Side-chain requirements for an antibody Fv directed at an acidic face of YgiN

A surface rich in carboxylates poses an awkward problem for a binder, because each charged group that is buried gives up water and needs a partner in return. The site considered here, on the quinol monooxygenase YgiN from Microbacteriaceae, was such a surface, largely helical and with hydrophobic side chains set among the acids. All structures and effects on binding described below were predicted by computation, not measured.

The target sequence was: MAHAAIVEFRLDPARLDEAESVFDEMLETTRAFEGCERLDWFVDRDDPACWTLYEEWSSWEAEQAYRDYRSSEGAVPALGALLAGPPRLVRLESVRR

The starting Fv was: VH: QVQLQESGPGLVKPSETLSLTCTVSGFSVSGRKWHWVRQAPGKGLEWLGVIGSRGKTHYNTPFTSRLTISVDTSKNQFSLKLSSVTAADTAVYYCARSRDFVFIHWGQGTLVTVSS VL: EIVLTQSPDFQSVTPKEKVTITCRASQSVGFGLHWYQQKPDQSPKLLIKHASTLESGIPSRFSGSGSGTDFTLTINSLEAEDAATYYCQQKYGNPVTFGQGTKLEIK

Predicted complex (target, then binder):
């Protein structure tokens, strides 16, 4: 059973190169985090400042442990300065197969 | 165990290009961030630049016109070229791996002397 | 560019003493401050990450504290092998910067 999440980011359009560098480093750790099974990074085709992560986790406990890490010792101090608004986290459940 | 080892000429003439290679063992060079850091004799650490997991580079401002960092996945290596060197470029050069904005692995360092 | 200023530049120390080294950032780095030890003729070694998290394999006599602009590295009971130069480091973005270093020598 896939534990899927989407994270949507609105970035400062003037600082996309900086944001790309920060995401590149941050997501290396995310991909290696215990329980992370898939991480895809997308850019909105019509808005280069809107980025989306699609994530799959082995359990909701693993996903929560990752969020806790990013809220504490794993915080990414450079990320906040690059955002044009708060990220949107959506945790997904399968409707039907 | 992950190991990083710098290699290259220990002596470079002024105005020439300093060229170093870091050989990565026990770990794939692909999908990771790789840095060069140097330390002039008796001085502190100076970050030179990074190549990211997708091959994008970022160089410290004084080096943007002279520095090239690249990856060779077939040899599991990454390298540094620093053009137009002067005596001020004499230093121990370290390769390093970062994870989550921290340098978790360092090479042993190699001294490069710029002299006639 | 974020400048990191360490204090002191040099300290002569006696085994078993408690030693405190500070690092001050020119602007806030949150918890994004890390500490390295460099022994003579060796490469740097990570001690403390994210201000206070001890790296695996590092003795518990080392600890870190602080946030924002003011950070401290503490060695609670100094051992002779702790004679080294200590650096703080930040990567709030590029460029990465290090403090100028604090050298500890045994009396």
């Amino acid at each position: 059973m896939a534990h899927a999440a989407i994270v949507e980011f609105r970035l400062d359009p003037a600082r996309l190169d900086e944001a790309e560098s920060v995401f590149d480093e941050m997501l290396e750790t995310t991909r290696a985090f215990e329980g992370c099974e898939r991480l895809d990074w997308f850019v909105d085709r019509d808005d280069p400042a809107c980025w989306t992560l699609y994530e799959e986790w082995s359990s909701w406990e693993a996903e929560q442990a990752y969020r806790d890490y990013r809220s504490s010792e794993g915080a990414v101090p450079a990320l906040g300065a690059l955002l044009a608004g708060p990220p949107r986290l959506v945790r997904l459940e399968s409707v039907r197969r | 165990q992950v190991q990083l080892q710098e290699s290259g000429p220990g002596l470079v003439k002024p105005s020439e290009t300093l060229s170093l290679t870091c050989t990565v063992s026990g770990f794939s060079v692909s999908g990771r961030k790789w840095h060069w850091v140097r330390q002039a004799p008796g001085k502190g650490l100076e970050w030179l630049g990074v190549i990211g997991s997708r091959g994008k580079t970022h160089y410290n401002t004084p080096f943007t016109s002279r520095l090239t960092i690249s990856v060779d996945t077939s040899k599991n290596q990454f390298s540094l070229k620093l053009s137009s060197v002067t005596a001020a470029d004499t230093a121990v050069y370290y390769c390093a791996r970062s994870r989550d904005f921290v340098f978790i692995h360092w090479g042993q360092g190699t001294l490069v002397t710029v002299s006639s | 560019e974020i400048v990191l200023t360490q204090s002191p530049d040099f300290q002569s120390v006696t085994p078993k003493e408690k030693v405190t080294i500070t690092c001050r950032a020119s602007q806030s780095v949150g918890f994004g401050l890390h500490w390295y030890q460099q022994k003579p003729d060796q490469s740097p070694k990570l001690l403390i990450k994210h201000a206070s998290t001890l790296e695996s394999g590092i003795p518990s006599r080392f600890s870190g504290s602080g946030s924002g602009t003011d950070f401290t590295l503490t060695i609670n009971s100094l051992e002779a092998e702790d004679a080294a130069t200590y650096y703080c480091q930040q990567k709030y973005g590029n460029p990465v910067t290090f403090g100028q270093g604090t050298k500890l020598e045994i009396k």

Residues are numbered sequentially along each chain; those of the binder are marked VH or VL, and unmarked residues belong to the target. Each mutant was made from, and compared with, the current lead. At first this was the starting Fv, which could not be placed reliably on the target.

VH G52R/VL H50Y, in CDR-H2 and CDR-L2, was predicted to bind worse. Both edits enlarged a side chain, but neither design had a dependable pose, so contacts could not explain the loss.

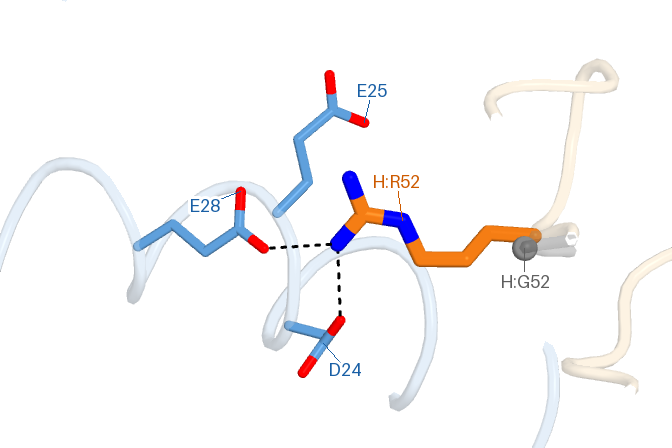
VH G52R near target Asp24, Glu25 and Glu28, with the old binder laid onto the new pose (old side chain gray, new orange, target residues blue). Only one of the repeated predictions is pictured each time, with dashes for its possible hydrogen bonds; only those that persist from model to model count as bonds in the text.

Predicted affinity also fell with VH S53M/R54H. CDR-H2 gave up a hydroxyl and a positive charge, both plausible partners for acids, although the binding mode remained unresolved.

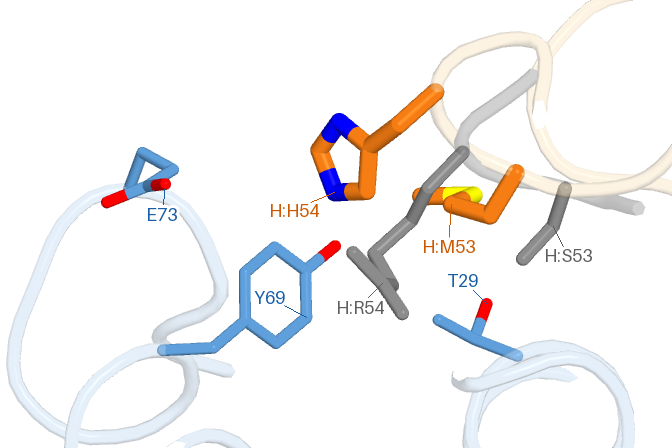
VH S53M/R54H near target Thr29, Tyr69 and Glu73, with the old binder laid onto the new pose.

VH K33I/R97K was predicted to bind far better and became the current lead. A defined complex emerged, in which VH Ile33 of CDR-H1 lay against Asp24 and Glu25 while VH Lys97 of CDR-H3 formed a salt bridge with Glu28. Isoleucine may have suited the methylene groups of these acids, but the two edits' contributions could not be separated.

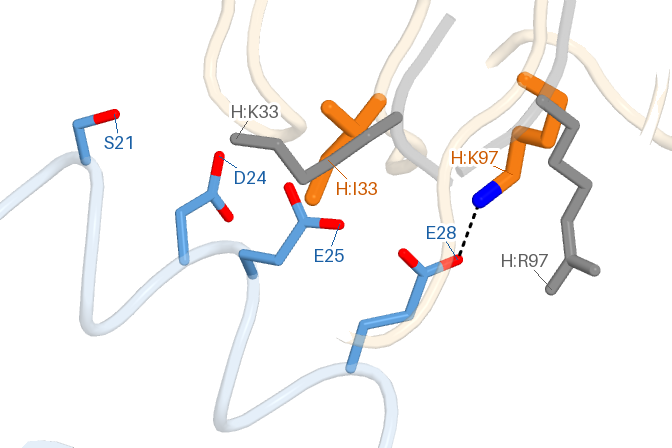
VH K33I/R97K with target Ser21, Asp24, Glu25 and Glu28.

With VH R32K/D100G, predicted affinity fell sharply. VH Arg32 of CDR-H1 had only grazed Glu28, whereas VH Asp100 of CDR-H3 had paired with Arg70, hydrogen-bonded to Thr29 and Tyr69, and made a backbone hydrogen bond to Glu25. The mutant had no reliable pose, more likely because glycine removed that carboxylate and loosened the loop than because of the conservative lysine.

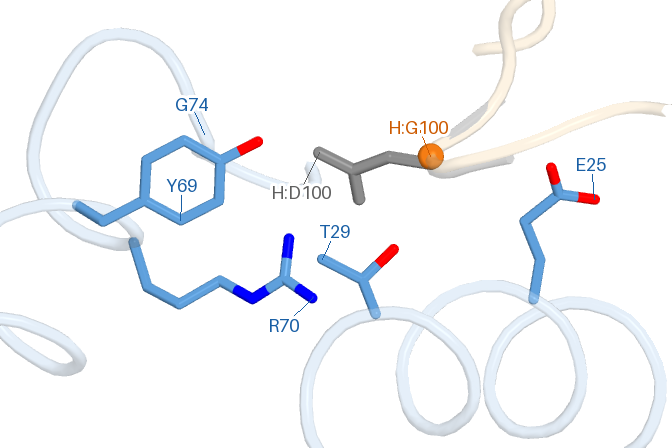
VH D100G laid onto the earlier pose, near target Glu25, Thr29, Tyr69 and Arg70.

VH R99N/F101L, in CDR-H3, was predicted to bind worse. VH residue 99 made only marginal contact in either form. VH Phe101 had rested against Val22, Glu25, Met26 and Val76; leucine kept the packing and backbone hydrogen bond at Glu25 but lost the hydrophobic partners, and VH His58 left Ser21. New salt bridges from VH Arg32 to Glu28 and VH Arg54 to Glu20 did not compensate, suggesting that nonpolar packing mattered more.

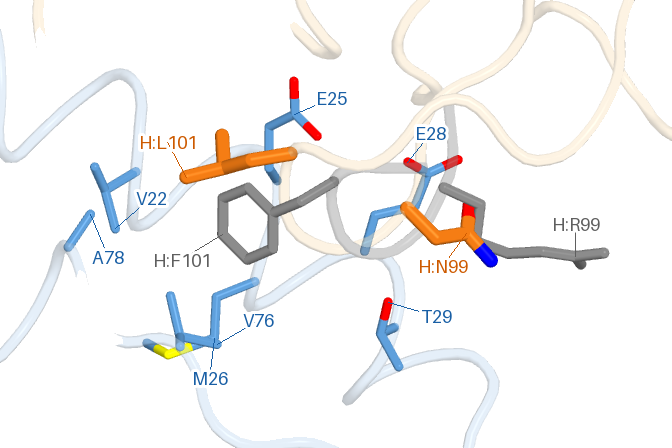
VH R99N/F101L with target Val22, Glu25, Met26, Thr29 and Val76.

VL K91Y/G93L, in CDR-L3, raised predicted affinity greatly and was carried forward. VL residue 91 stayed at the fringe of the interface, but VL Leu93 packed against Glu18 and Ala78, where glycine had scarcely reached Ala78. VH His58 gained a hydrogen bond to Ser21, while contacts from VH Lys56 to Asp17 and VL His50 to Glu73 disappeared, as did a hydrogen bond from VL Tyr92 to the Pro77 backbone. The added leucine surface was a plausible, though unisolated, source of the gain.

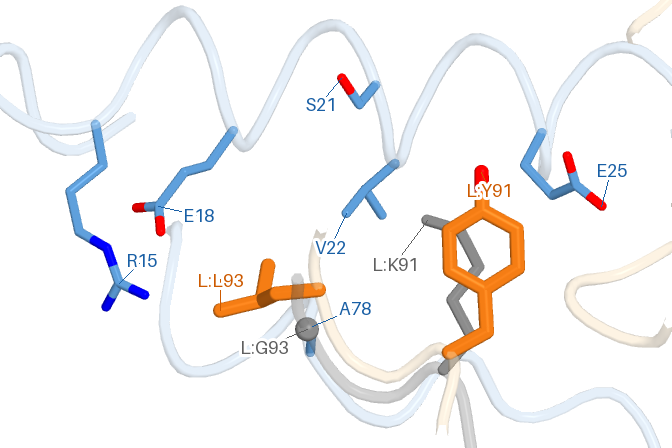
VL K91Y/G93L with target Glu18, Ser21, Glu25 and Ala78.

VH S53T/F101P was predicted to bind far worse, and its placement became uncertain. VH Ser53 had held Asp24 through side-chain and backbone hydrogen bonds, which the extra methyl of threonine may have crowded. Proline lacks both the aromatic ring and the amide hydrogen of VH Phe101, and so probably compromised its packing and its backbone bond to Glu25.

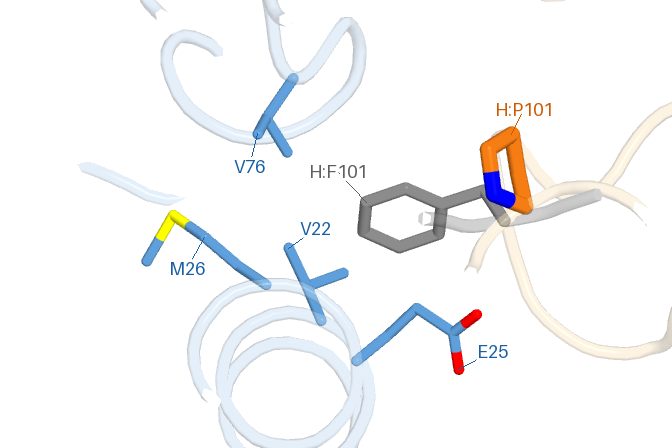
VH F101P laid onto the earlier pose, near target Val22, Glu25, Met26 and Val76.

For VH S53I/VL F31V, predicted affinity fell. VH Ile53 lay against Asp24 and Glu28 without the serine's hydrogen bonds, while VL residue 31, in CDR-L1, brushed Pro77 before and after. Covering a carboxylate without a donor may have cost more than a new salt bridge from VH Lys56 to Glu20 returned.

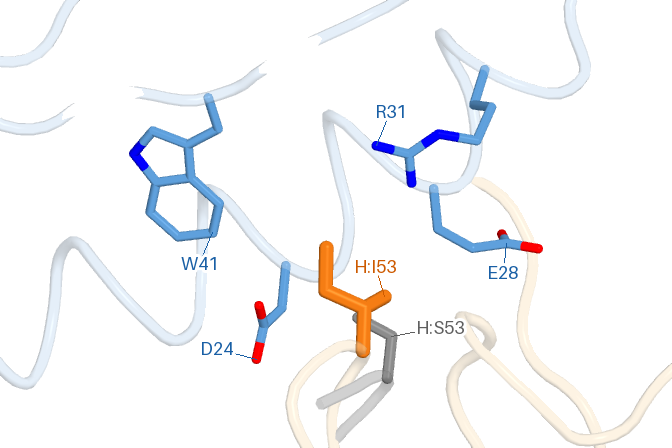
VH S53I with target Asp24, Glu28, Arg31 and Trp41.

VL G32T/Y91V was predicted to bind better and replaced the current lead. VL Thr32 of CDR-L1 touched Pro77 as lightly as glycine had, VL Val91 lost the tyrosine's faint contact with Glu25, and VH Ile33 no longer packed against Glu28. These contacts did not explain the improvement.

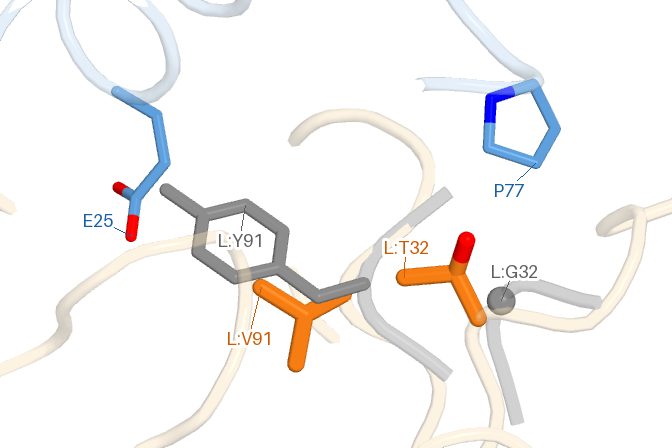
VL G32T/Y91V with target Glu25 and Pro77.

VH D100N/VL L93H lowered predicted affinity steeply. The Fv shifted, leaving VH Asn100 in light contact with Ser71, without the aspartate's bonds to Glu25, Tyr69 and Arg70. VL His93 merely skimmed Pro77 instead of covering Glu18 and Ala78. VH His58, VH Arg99 and VH Phe101 also lost contacts with Ser21, Glu25 and Met26, respectively. Since asparagine preserves the shape of aspartate, charge may have mattered, although the VL edit confounded the comparison.

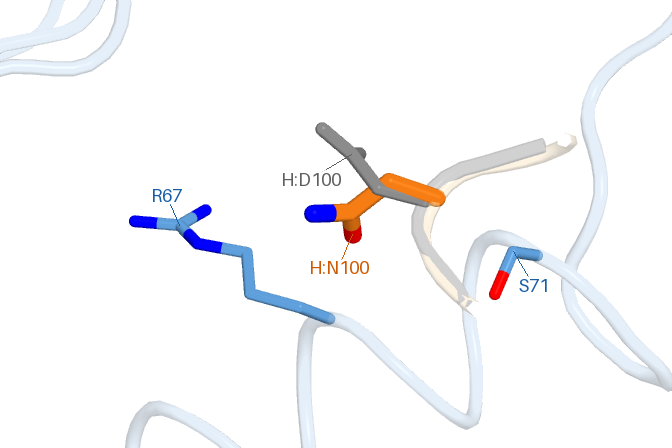
VH D100N near target Arg67 and Ser71, with the old binder laid onto the new pose.

The CDR-H3 mutant VH S98Y/F101V was predicted to bind much worse and could not be positioned with confidence. VH Ser98 had hydrogen-bonded to Glu25. Tyrosine was perhaps too bulky for that role, and valine too short to span Val22, Met26 and Val76 as VH Phe101 had.

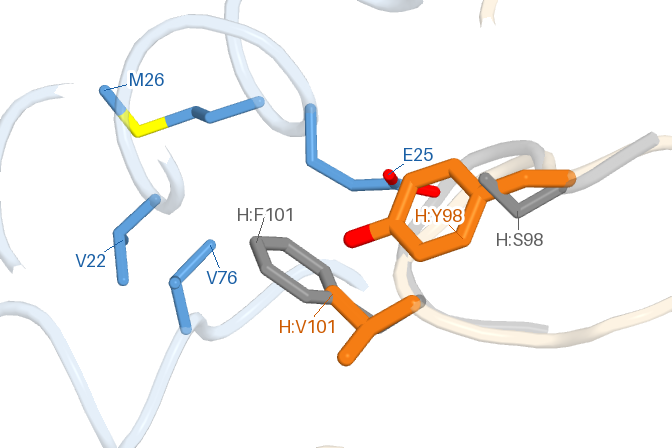
VH S98Y/F101V laid onto the earlier pose, near target Val22, Glu25, Met26 and Val76.

VH D100R/VL L93R brought a large fall in predicted affinity and left no trustworthy pose. In the lead's geometry, VH Arg100 would have faced the like charge of Arg70, and VL Arg93 would have replaced the leucine packing on Glu18 and Ala78. Local partners appeared to count for more than the site's net negative charge.

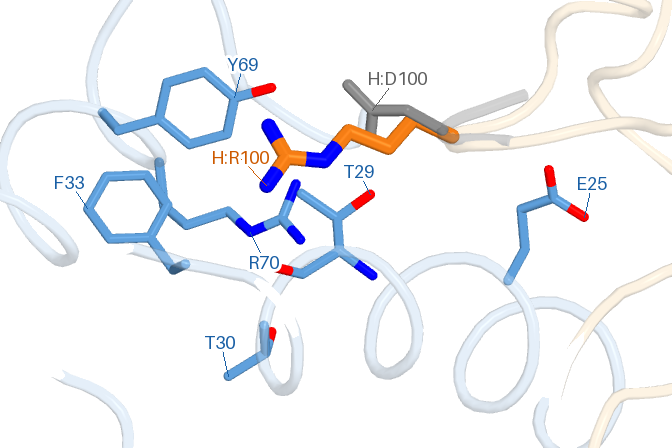
VH D100R laid onto the earlier pose, near target Glu25, Thr29, Tyr69 and Arg70.

VH K97R/S98R was predicted to bind far worse. VH Arg97 retained the salt bridge to Glu28, and VH Arg98 replaced the serine's hydrogen bond to Glu25 with packing and a salt bridge. Further contacts formed with Glu20, Glu73 and Pro77, but VH Arg99 lost its backbone bond to Glu25 and VL Leu93 left Glu18. The larger side chains may have strained CDR-H3, though the contacts alone did not account for so large a loss.

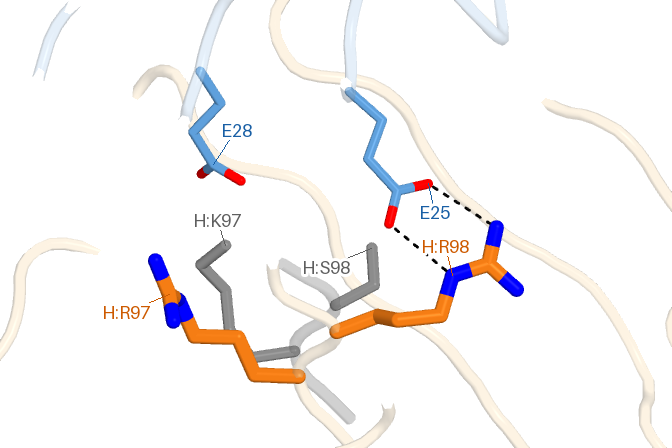
VH K97R/S98R with target Glu25 and Glu28.

With VH R32N/S53K, predicted affinity dropped heavily and the complex was no longer well defined. In the current lead, VH Arg32 lay against Glu28 and VH Ser53 bonded to Asp24. Asparagine may have been too short for the first contact, and lysine, despite its complementary charge, too long for the second.

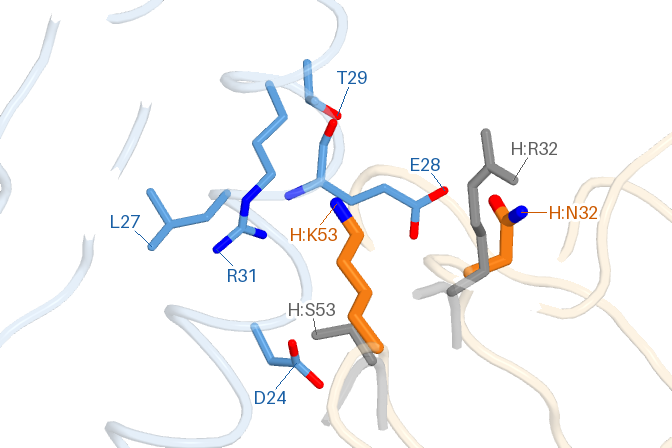
VH R32N/S53K laid onto the earlier pose, near target Asp24, Leu27, Glu28 and Arg31.

VH D100T/VL F31N was predicted to bind much worse. VH Thr100 kept the backbone bond to Glu25 but lost Thr29, Tyr69 and Arg70, and VH Arg99 lost its own bond to Glu25. VL Phe31, which in this lead covered Ala75 and Pro77, gave way to an asparagine that hardly reached Pro77. Either the missing carboxylate or the missing ring could have been responsible.

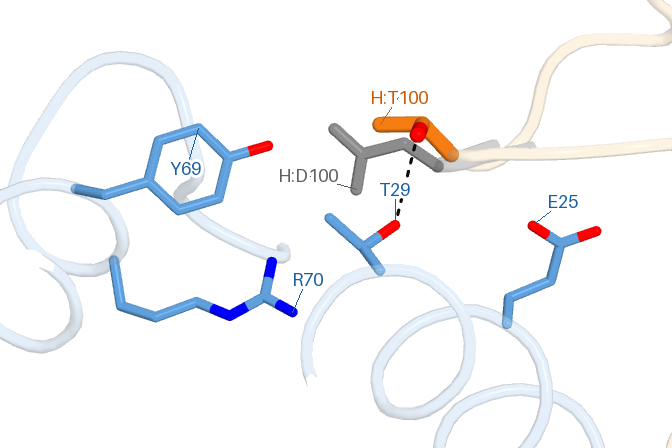
VH D100T with target Glu25, Thr29, Tyr69 and Arg70.

The best design overall carried VH K33I/R97K and VL G32T/K91V/G93L. It had a confidently modelled interface and was predicted to bind far better than the starting Fv.

Its sequence was: VH: QVQLQESGPGLVKPSETLSLTCTVSGFSVSGRIWHWVRQAPGKGLEWLGVIGSRGKTHYNTPFTSRLTISVDTSKNQFSLKLSSVTAADTAVYYCAKSRDFVFIHWGQGTLVTVSS VL: EIVLTQSPDFQSVTPKEKVTITCRASQSVGFTLHWYQQKPDQSPKLLIKHASTLESGIPSRFSGSGSGTDFTLTINSLEAEDAATYYCQQVYLNPVTFGQGTKLEIK

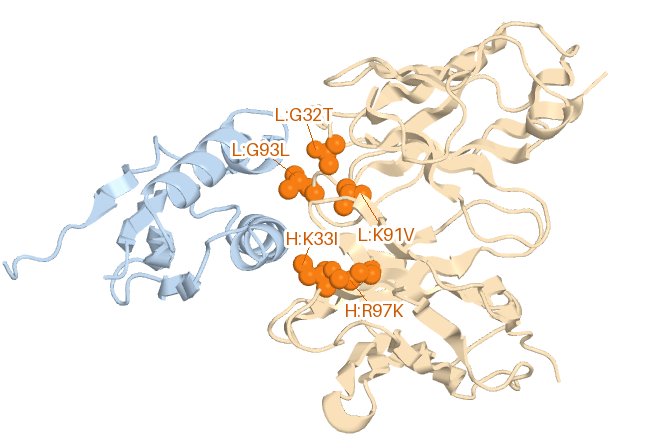
The final complex, with the target pale blue, the binder pale orange and side chains that differ from the start as orange spheres.

Because the edits came in pairs, preferences at single positions remained inferences. The predictions favored an interface centered on CDR-H3, with Glu25 held by a small hydroxyl at VH 98 and by backbone hydrogen bonds from VH 99 to 101. Around this core they favored lysine at VH 97 for Glu28, aspartate at VH 100 for Tyr69 and Arg70, and phenylalanine at VH 101 for Val22, Met26 and Val76. The preferred flanks offered serine at VH 53 to Asp24, isoleucine at VH 33 to Asp24 and Glu25, leucine at VL 93 to Glu18 and Ala78, and an aromatic ring at VL 31 to Ala75 and Pro77. The predictions disfavored enlarging either serine, removing the carboxylate at VH 100, shrinking either phenylalanine, and adding positive charge simply because the target was acidic.